# Editing a nanobody against a SnoaL-like protein

The target is a SnoaL-like domain-containing protein from Actinomycetes.

Target sequence: MTDTTLPSRDQMRDTVERYLAAISDGTPDQIADLYAPDATVEDPAGTAPHEGRDAIVDFYRPLSVLDRRTRLKDFRATGYTAAFRFEVDVLVPGRCITTAPIDVMTFDASGRITSMRAIWSSEDVHIQDTDQSKEAQ

Starting nanobody, numbered sequentially along the chain: EVQLVESGGGVVQPGGSLRLSCAASGSIFILGFMAWYRQAPGKQRELVALIFDDDPANSADSVKGRFTISRVNAKDTVYLQMNSLRPEDTALYYCYMVRLGGIFVEEYWGQGTLVTVSS

Computed backbone of the complex, before any changes:
Amino acid sequence: MTDTTLPSRDQMRDTVERYLAAISDGTPDQIADLYAPDATVEDPAGTAPHEGRDAIVDFYRPLSVLDRRTRLKDFRATGYTAAFRFEVDVLVPGRCITTAPIDVMTFDASGRITSMRAIWSSEDVHIQDTDQSKEAQ
Amino acid sequence: EVQLVESGGGVVQPGGSLRLSCAASGSIFILGFMAWYRQAPGKQRELVALIFDDDPANSADSVKGRFTISRVNAKDTVYLQMNSLRPEDTALYYCYMVRLGGIFVEEYWGQGTLVTVSS
């Protein structure tokens, strides 16, 4: 019986933290680099998956023009699976739009993402008027 | 590509009513929120009302009780019912729609429809 087929919890957490950093400040290609070659993305969970690198890059492309910030709120992991709660602030003129999904990711033994399912609905989105300019980069 | 088309603006006396409508071209279903903004001459654009998916509508304090946003499920069409209109409601009214993913926002703006409240 082999003893090295699972990622460690620390590897999964490290990948999740790099993922959220790339959501904040990275490119779609940098995000896709965290995924295994034939990985899948469902957003929201239960919709048709985006399969493989090209589809995953295309899925993340809208981030390229957004001013966004992320925060990890909770993390749990078992086996090759992690679930994490996080927030994304998207700053637009006069408003901050915050989404608060829970993602479920699976990982290969090297800590690359093999699947991601984003769990959220309208209840997990908040819009906040800002009287201050938060658009300074 | 989604384009938003507003209609229903016009000239009305104080105390009157108008109903604005906004439709997304191309029959694109918008998963997110829909809103109306307005911009009076010399002022910044301000949120008037918004509706998120099927959840309760919200109106700005300045129009609360007078303006009601609503949505028609058959199409991505949003309405603004404006009652008890006042001269300070005179503005160019813009439709605004947001398509959301778990981590991204796609904004769409209409060209605006003019509402003039004058005696």

Every structure and binding outcome here is a computed prediction, not a measurement.

1. Q: The binder's Ile103, in CDR3, rests against target Tyr60, Leu63 and Phe86. Does I103V favour or disfavour binding? A: It favours predicted binding, and the variant becomes the current lead. Valine keeps Tyr60 and Phe86, leaves Leu63 and meets target Ile23 and Val88. The shorter branched side chain probably seats better in this hydrophobic pocket.

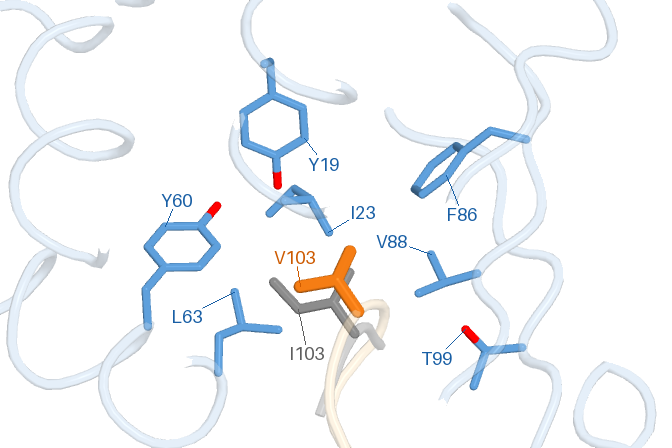
I103V near target Ile23, Tyr60, Phe86 and Val88, with the old side chain gray, the new one orange and target residues blue. These views use one predicted model apiece and draw its polar contacts as dashes; the description keeps to bonds found in a majority of the models.

2. Q: Val105, also in CDR3, touches target Leu66, Val90 and Ile97. Might V105A make a weaker binder? A: Not weaker; it is predicted to be stronger, and is kept. Alanine holds only Val90, but binder Tyr37 and Trp109 now reach target Pro93. Less bulk may let the neighbouring surface settle closer.

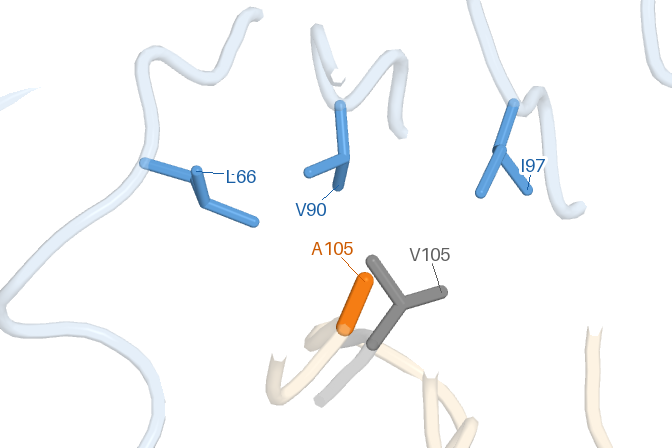
V105A beside target Leu66, Val90 and Ile97.

3. Q: In CDR3, Gly101 grazes target Asp43, the Gly102 backbone hydrogen-bonds to it, Val103 fills the pocket and Phe104 lies on target Phe59, Pro62 and Leu63. Is G101L/G102L/V103Q/F104W a stronger binder? A: No, it is predicted to be far weaker, and is dropped. No reliable pose emerges. Crowding, or a polar glutamine in an oily pocket, could be responsible.

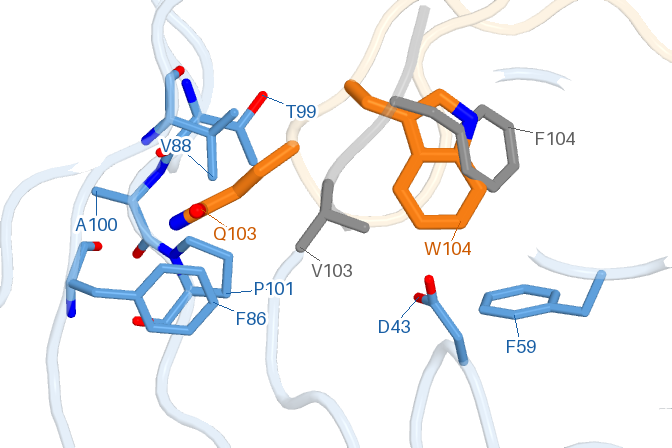
V103Q/F104W laid onto the earlier design's pose, near target Asp43, Phe59 and Phe86.

4. Q: Binder Gly101 only brushes target Asp43, Thr99 and Trp120. Is G101P bad news for binding? A: Yes, predicted binding suffers badly, so glycine stays. Proline still brushes Asp43 and Trp120, but binder Val103 loses target Tyr60 and Val88. The rigid ring probably bends the loop away from its best fit.

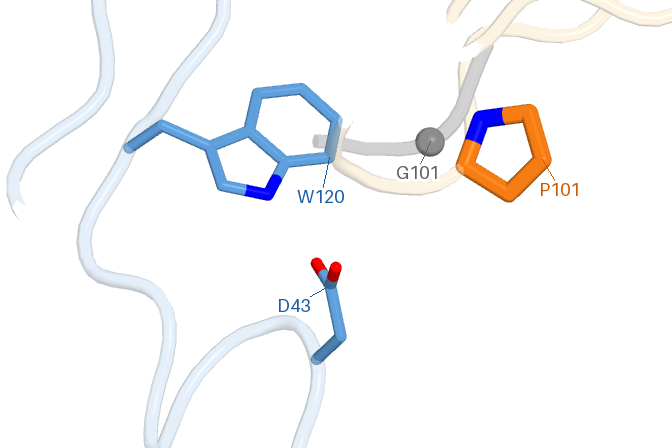
G101P beside target Asp43 and Trp120.

5. Q: Phe52 in CDR2 touches target Val125 and Ile127. In CDR3, Tyr96 meets target Val92 and Pro93, Leu100 meets Ile97, Trp120 and Val125, and Phe104 lies against Phe59. Does F52N/Y96I/L100F/F104W hurt or help? A: It hurts modelled binding and is set aside. Phe100 keeps leucine's partners and Trp104 adds a hydrogen bond to the Phe59 backbone, but Asn52 and Ile96 make little contact. The lost aromatic packing may outweigh the gain.

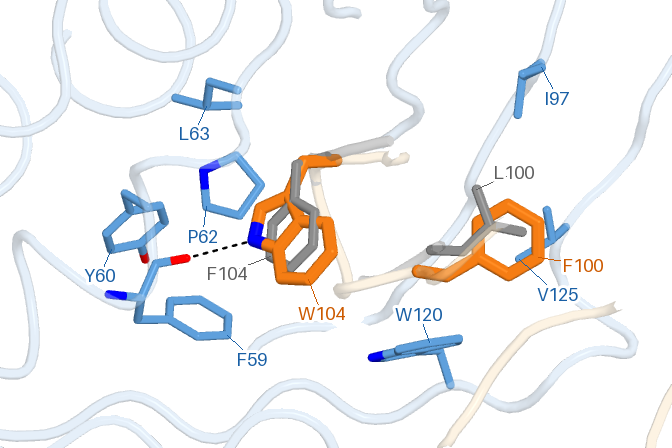
F104W and L100F among target Phe59, Pro62, Ile97 and Trp120.

6. Q: Leu50 in CDR2 lightly touches target Arg95. Does L50E favour or disfavour binding? A: Neither, by prediction, so the current lead stands. Glutamate forms a salt bridge with Arg95, while framework Tyr37 loses its hold on target Pro93. The gain and loss may cancel.

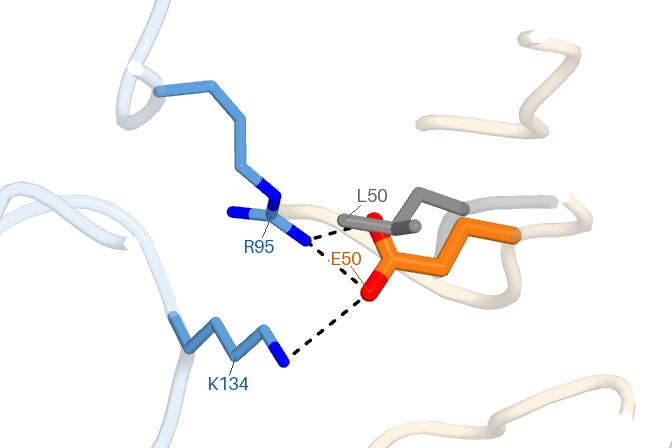
L50E with target Arg95 and Lys134.

7. Q: Binder Leu100 nestles among target Ile97, Trp120 and Val125. Might L100F alone make a weaker binder? A: Yes, it is predicted to be weaker, and leucine stays. The ring keeps Ile97 and Val125, but both this position and binder Leu31 lose Trp120. A flexible, branched side chain seems to fit here better than a flat ring.

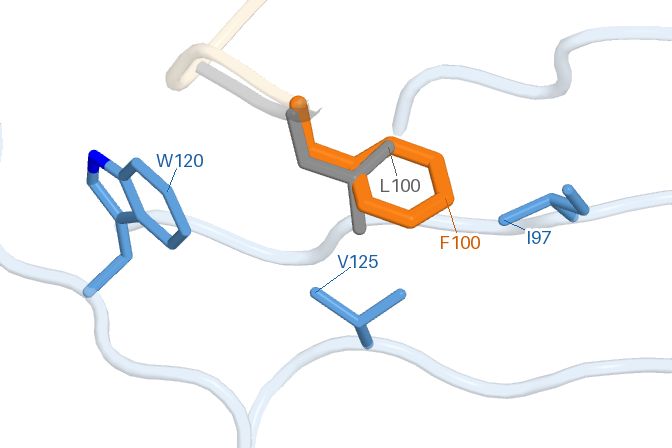
L100F against target Ile97, Trp120 and Val125.

8. Q: Binder Tyr96 leans on target Val92 and Pro93, and binder Ala105 on target Val90. Is Y96F/A105V a stronger binder? A: No, it is computed to be much weaker, and is discarded. Phe96 has no lasting contact, and Val105 reaches only Val90. Undoing trial 2 probably contributes, although the missing tyrosine hydroxyl may matter too.

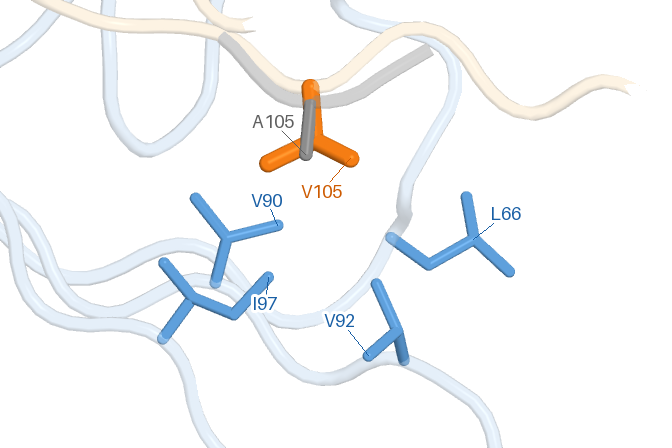
A105V near target Leu66, Val90, Val92 and Ile97.

9. Q: Binder Leu100 touches target Ile97, Trp120 and Val125, while the binder's Gly102 backbone bonds to target Asp43. Is L100F/G102P bad news? A: Yes, predicted binding falls steeply, and neither edit is kept. Phe100 retains only Ile97, and Pro102 presses on Asp43 and Trp120 without the hydrogen bond. Proline has no backbone NH to donate, which plausibly adds to the cost of L100F.

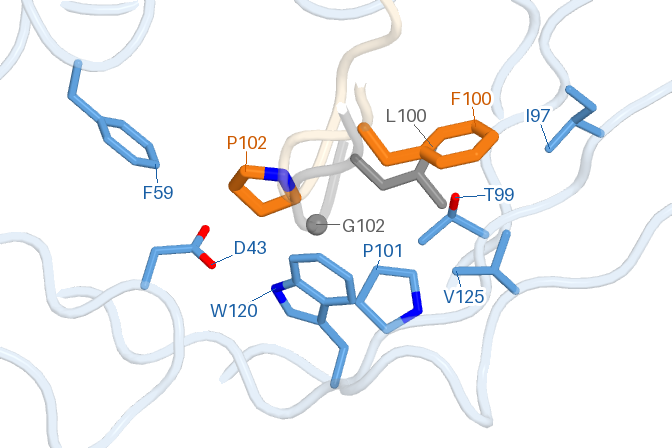
G102P and L100F near target Asp43, Ile97 and Trp120.

10. Q: Phe33 in CDR1 sits against target Ile127. Does F33Y hurt or help? A: It helps predicted binding and joins the current lead. Tyrosine keeps Ile127 and adds target Ile97. It preserves the aromatic ring, and its hydroxyl may nudge that ring into fuller contact with these strand residues.

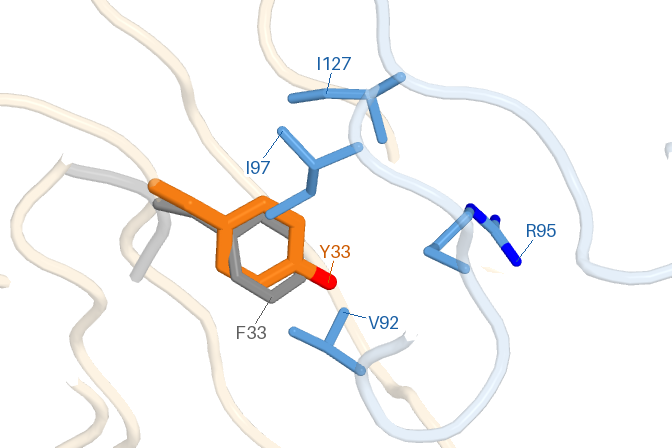
F33Y with target Val92, Arg95, Ile97 and Ile127.

11. Q: In CDR3, Gly102 bonds through its backbone to target Asp43, and Glu106 rests on target Pro62. Does G102H/E106V favour or disfavour binding? A: It strongly disfavours modelled binding and is dropped. Val106 keeps Pro62, while His102 hydrogen-bonds to target Tyr19, Asp43 and Asp103 and reaches Met116 and Trp120. These added contacts do not explain the loss, though burying a bulky polar ring may cost more than they return.

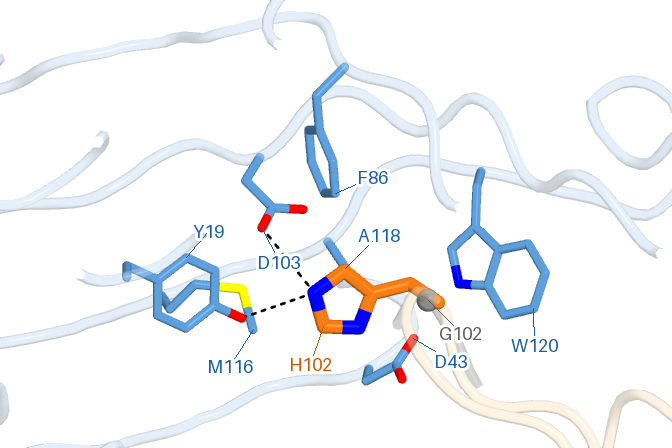
G102H among target Tyr19, Asp43, Asp103 and Trp120.

12. Q: Asn58 in CDR2 just grazes target Arg95. Might N58K make a weaker binder? A: Yes, far weaker in the prediction, so the current lead is unchanged. Lysine finds no stable partner, binder Tyr33 loses target Ile97, and binder Tyr37 loses target Pro93. In this pose, a positive charge near Arg95 may unsettle the neighbouring contacts.

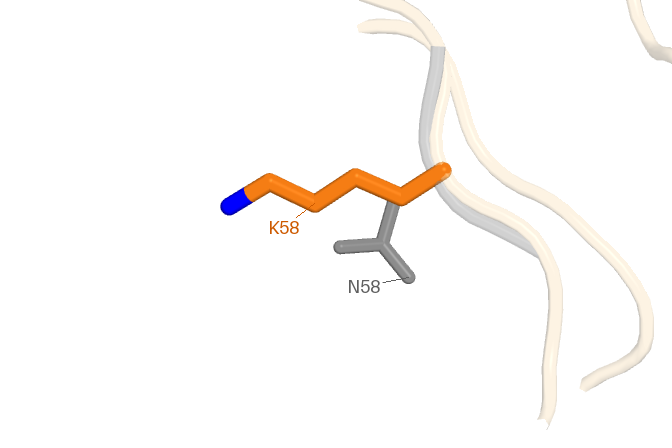
N58K, with the old binder laid onto the new pose and no target residue close enough to draw.

13. Q: In CDR2, Pro56 has no steady partner and Asn58 grazes target Arg95. In CDR3, Tyr96 touches target Val92 and Pro93, and Gly101 skims Asp43, Thr99 and Trp120. Is P56A/N58K/Y96Q/G101S a stronger binder? A: Yes, it is predicted to be stronger, and all these edits carry forward. The pose shifts: Ser101 meets target Phe59, while Ala56, Lys58 and Gln96 brush target Ser122, Val125 and Arg95, respectively. Binder Tyr37 now hydrogen-bonds to Arg95, and binder Asp54 to Ser122. The new setting may accommodate the lysine, but no single edit can take the credit.

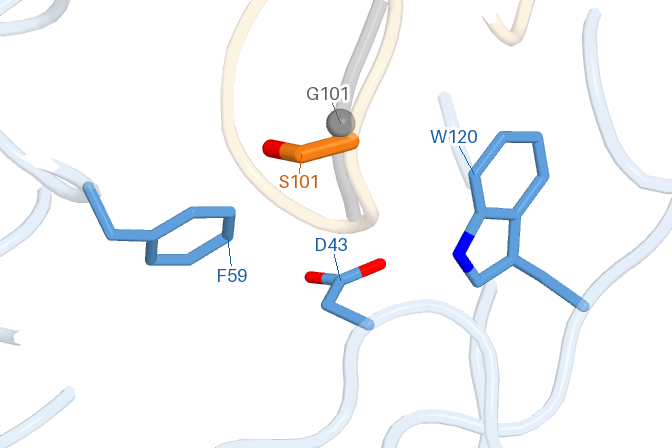
G101S near target Asp43, Phe59 and Trp120.

14. Q: Binder Tyr33 touches target Ile127, and the binder's Gly102 backbone now bonds to target Asp43 and Thr99. Is Y33F/G102R bad news? A: Yes, computed binding suffers severely, and the pair is rejected. Phe33 switches to target Ile97. Arg102 forms salt bridges with target Asp43 and Asp103, yet binder Ser101 and Ala105 lose their packing. Arginine probably displaces the loop, and reversing trial 10 may add to the loss.

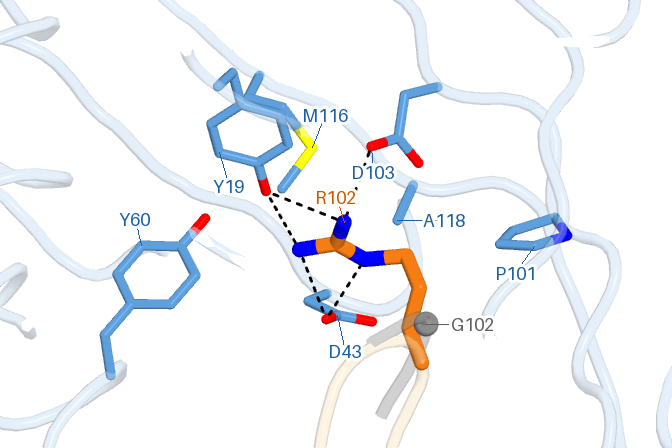
G102R among target Tyr19, Asp43, Asp103 and Met116.

15. Q: Leu31 in CDR1 touches target Pro44, and Phe104 in CDR3 covers target Phe59, Pro62 and Leu63. Does L31S/F104W hurt or help? A: It helps predicted binding, and both edits are kept. Ser31 meets target Trp120, while Trp104 keeps phenylalanine's partners and hydrogen-bonds to the Phe59 backbone. The indole NH may be useful, but F104W is never tried alone and also appears in trials 3 and 5, which lose ground.

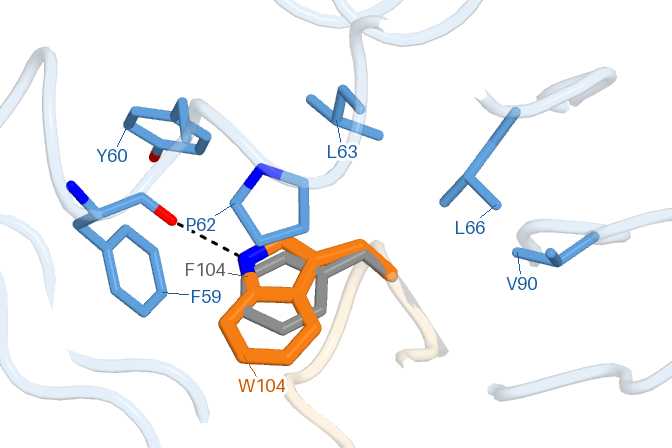
F104W against target Phe59, Pro62 and Leu63.

The best design comes from trial 15 and carries L31S/F33Y/P56A/N58K/Y96Q/G101S/I103V/F104W/V105A. It is predicted to bind far better than the starting nanobody, with a confidently modelled interface.

Final sequence: EVQLVESGGGVVQPGGSLRLSCAASGSIFISGYMAWYRQAPGKQRELVALIFDDDAAKSADSVKGRFTISRVNAKDTVYLQMNSLRPEDTALYYCQMVRLSGVWAEEYWGQGTLVTVSS

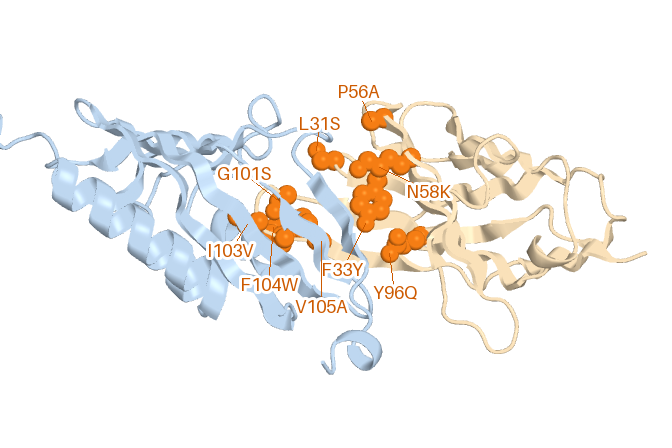
The final complex, with the target pale blue, the binder pale orange and side chains that differ from the start as orange spheres.

What does this target want from a binder? The predictions favour a closely fitted CDR3. Binder Leu100 supplies a branched hydrophobe for target Trp120 and Val125, and Gly102 offers its backbone to target Asp43 and Thr99. A compact valine at binder position 103 suits the pocket of target Ile23, Tyr60, Phe86 and Val88. Position 104 takes an aromatic ring against the target's helical Phe59, Pro62 and Leu63, and position 105 does better with alanine than valine.

Around that loop, the predictions favour binder Tyr33 on target Ile127 and retain binder Phe52 on target Val125. Polar support comes from binder Tyr37 and Glu107 at target Arg95, and binder Asp54 at target Ser122.

They argue against proline at binder position 101, phenylalanine at 100 and lysine introduced alone at 58. Every variant that replaces Gly102 fares far worse, though each carries other edits too. Extra hydrogen bonds and salt bridges do not guarantee better predicted binding, and the fit of the loop appears to matter more.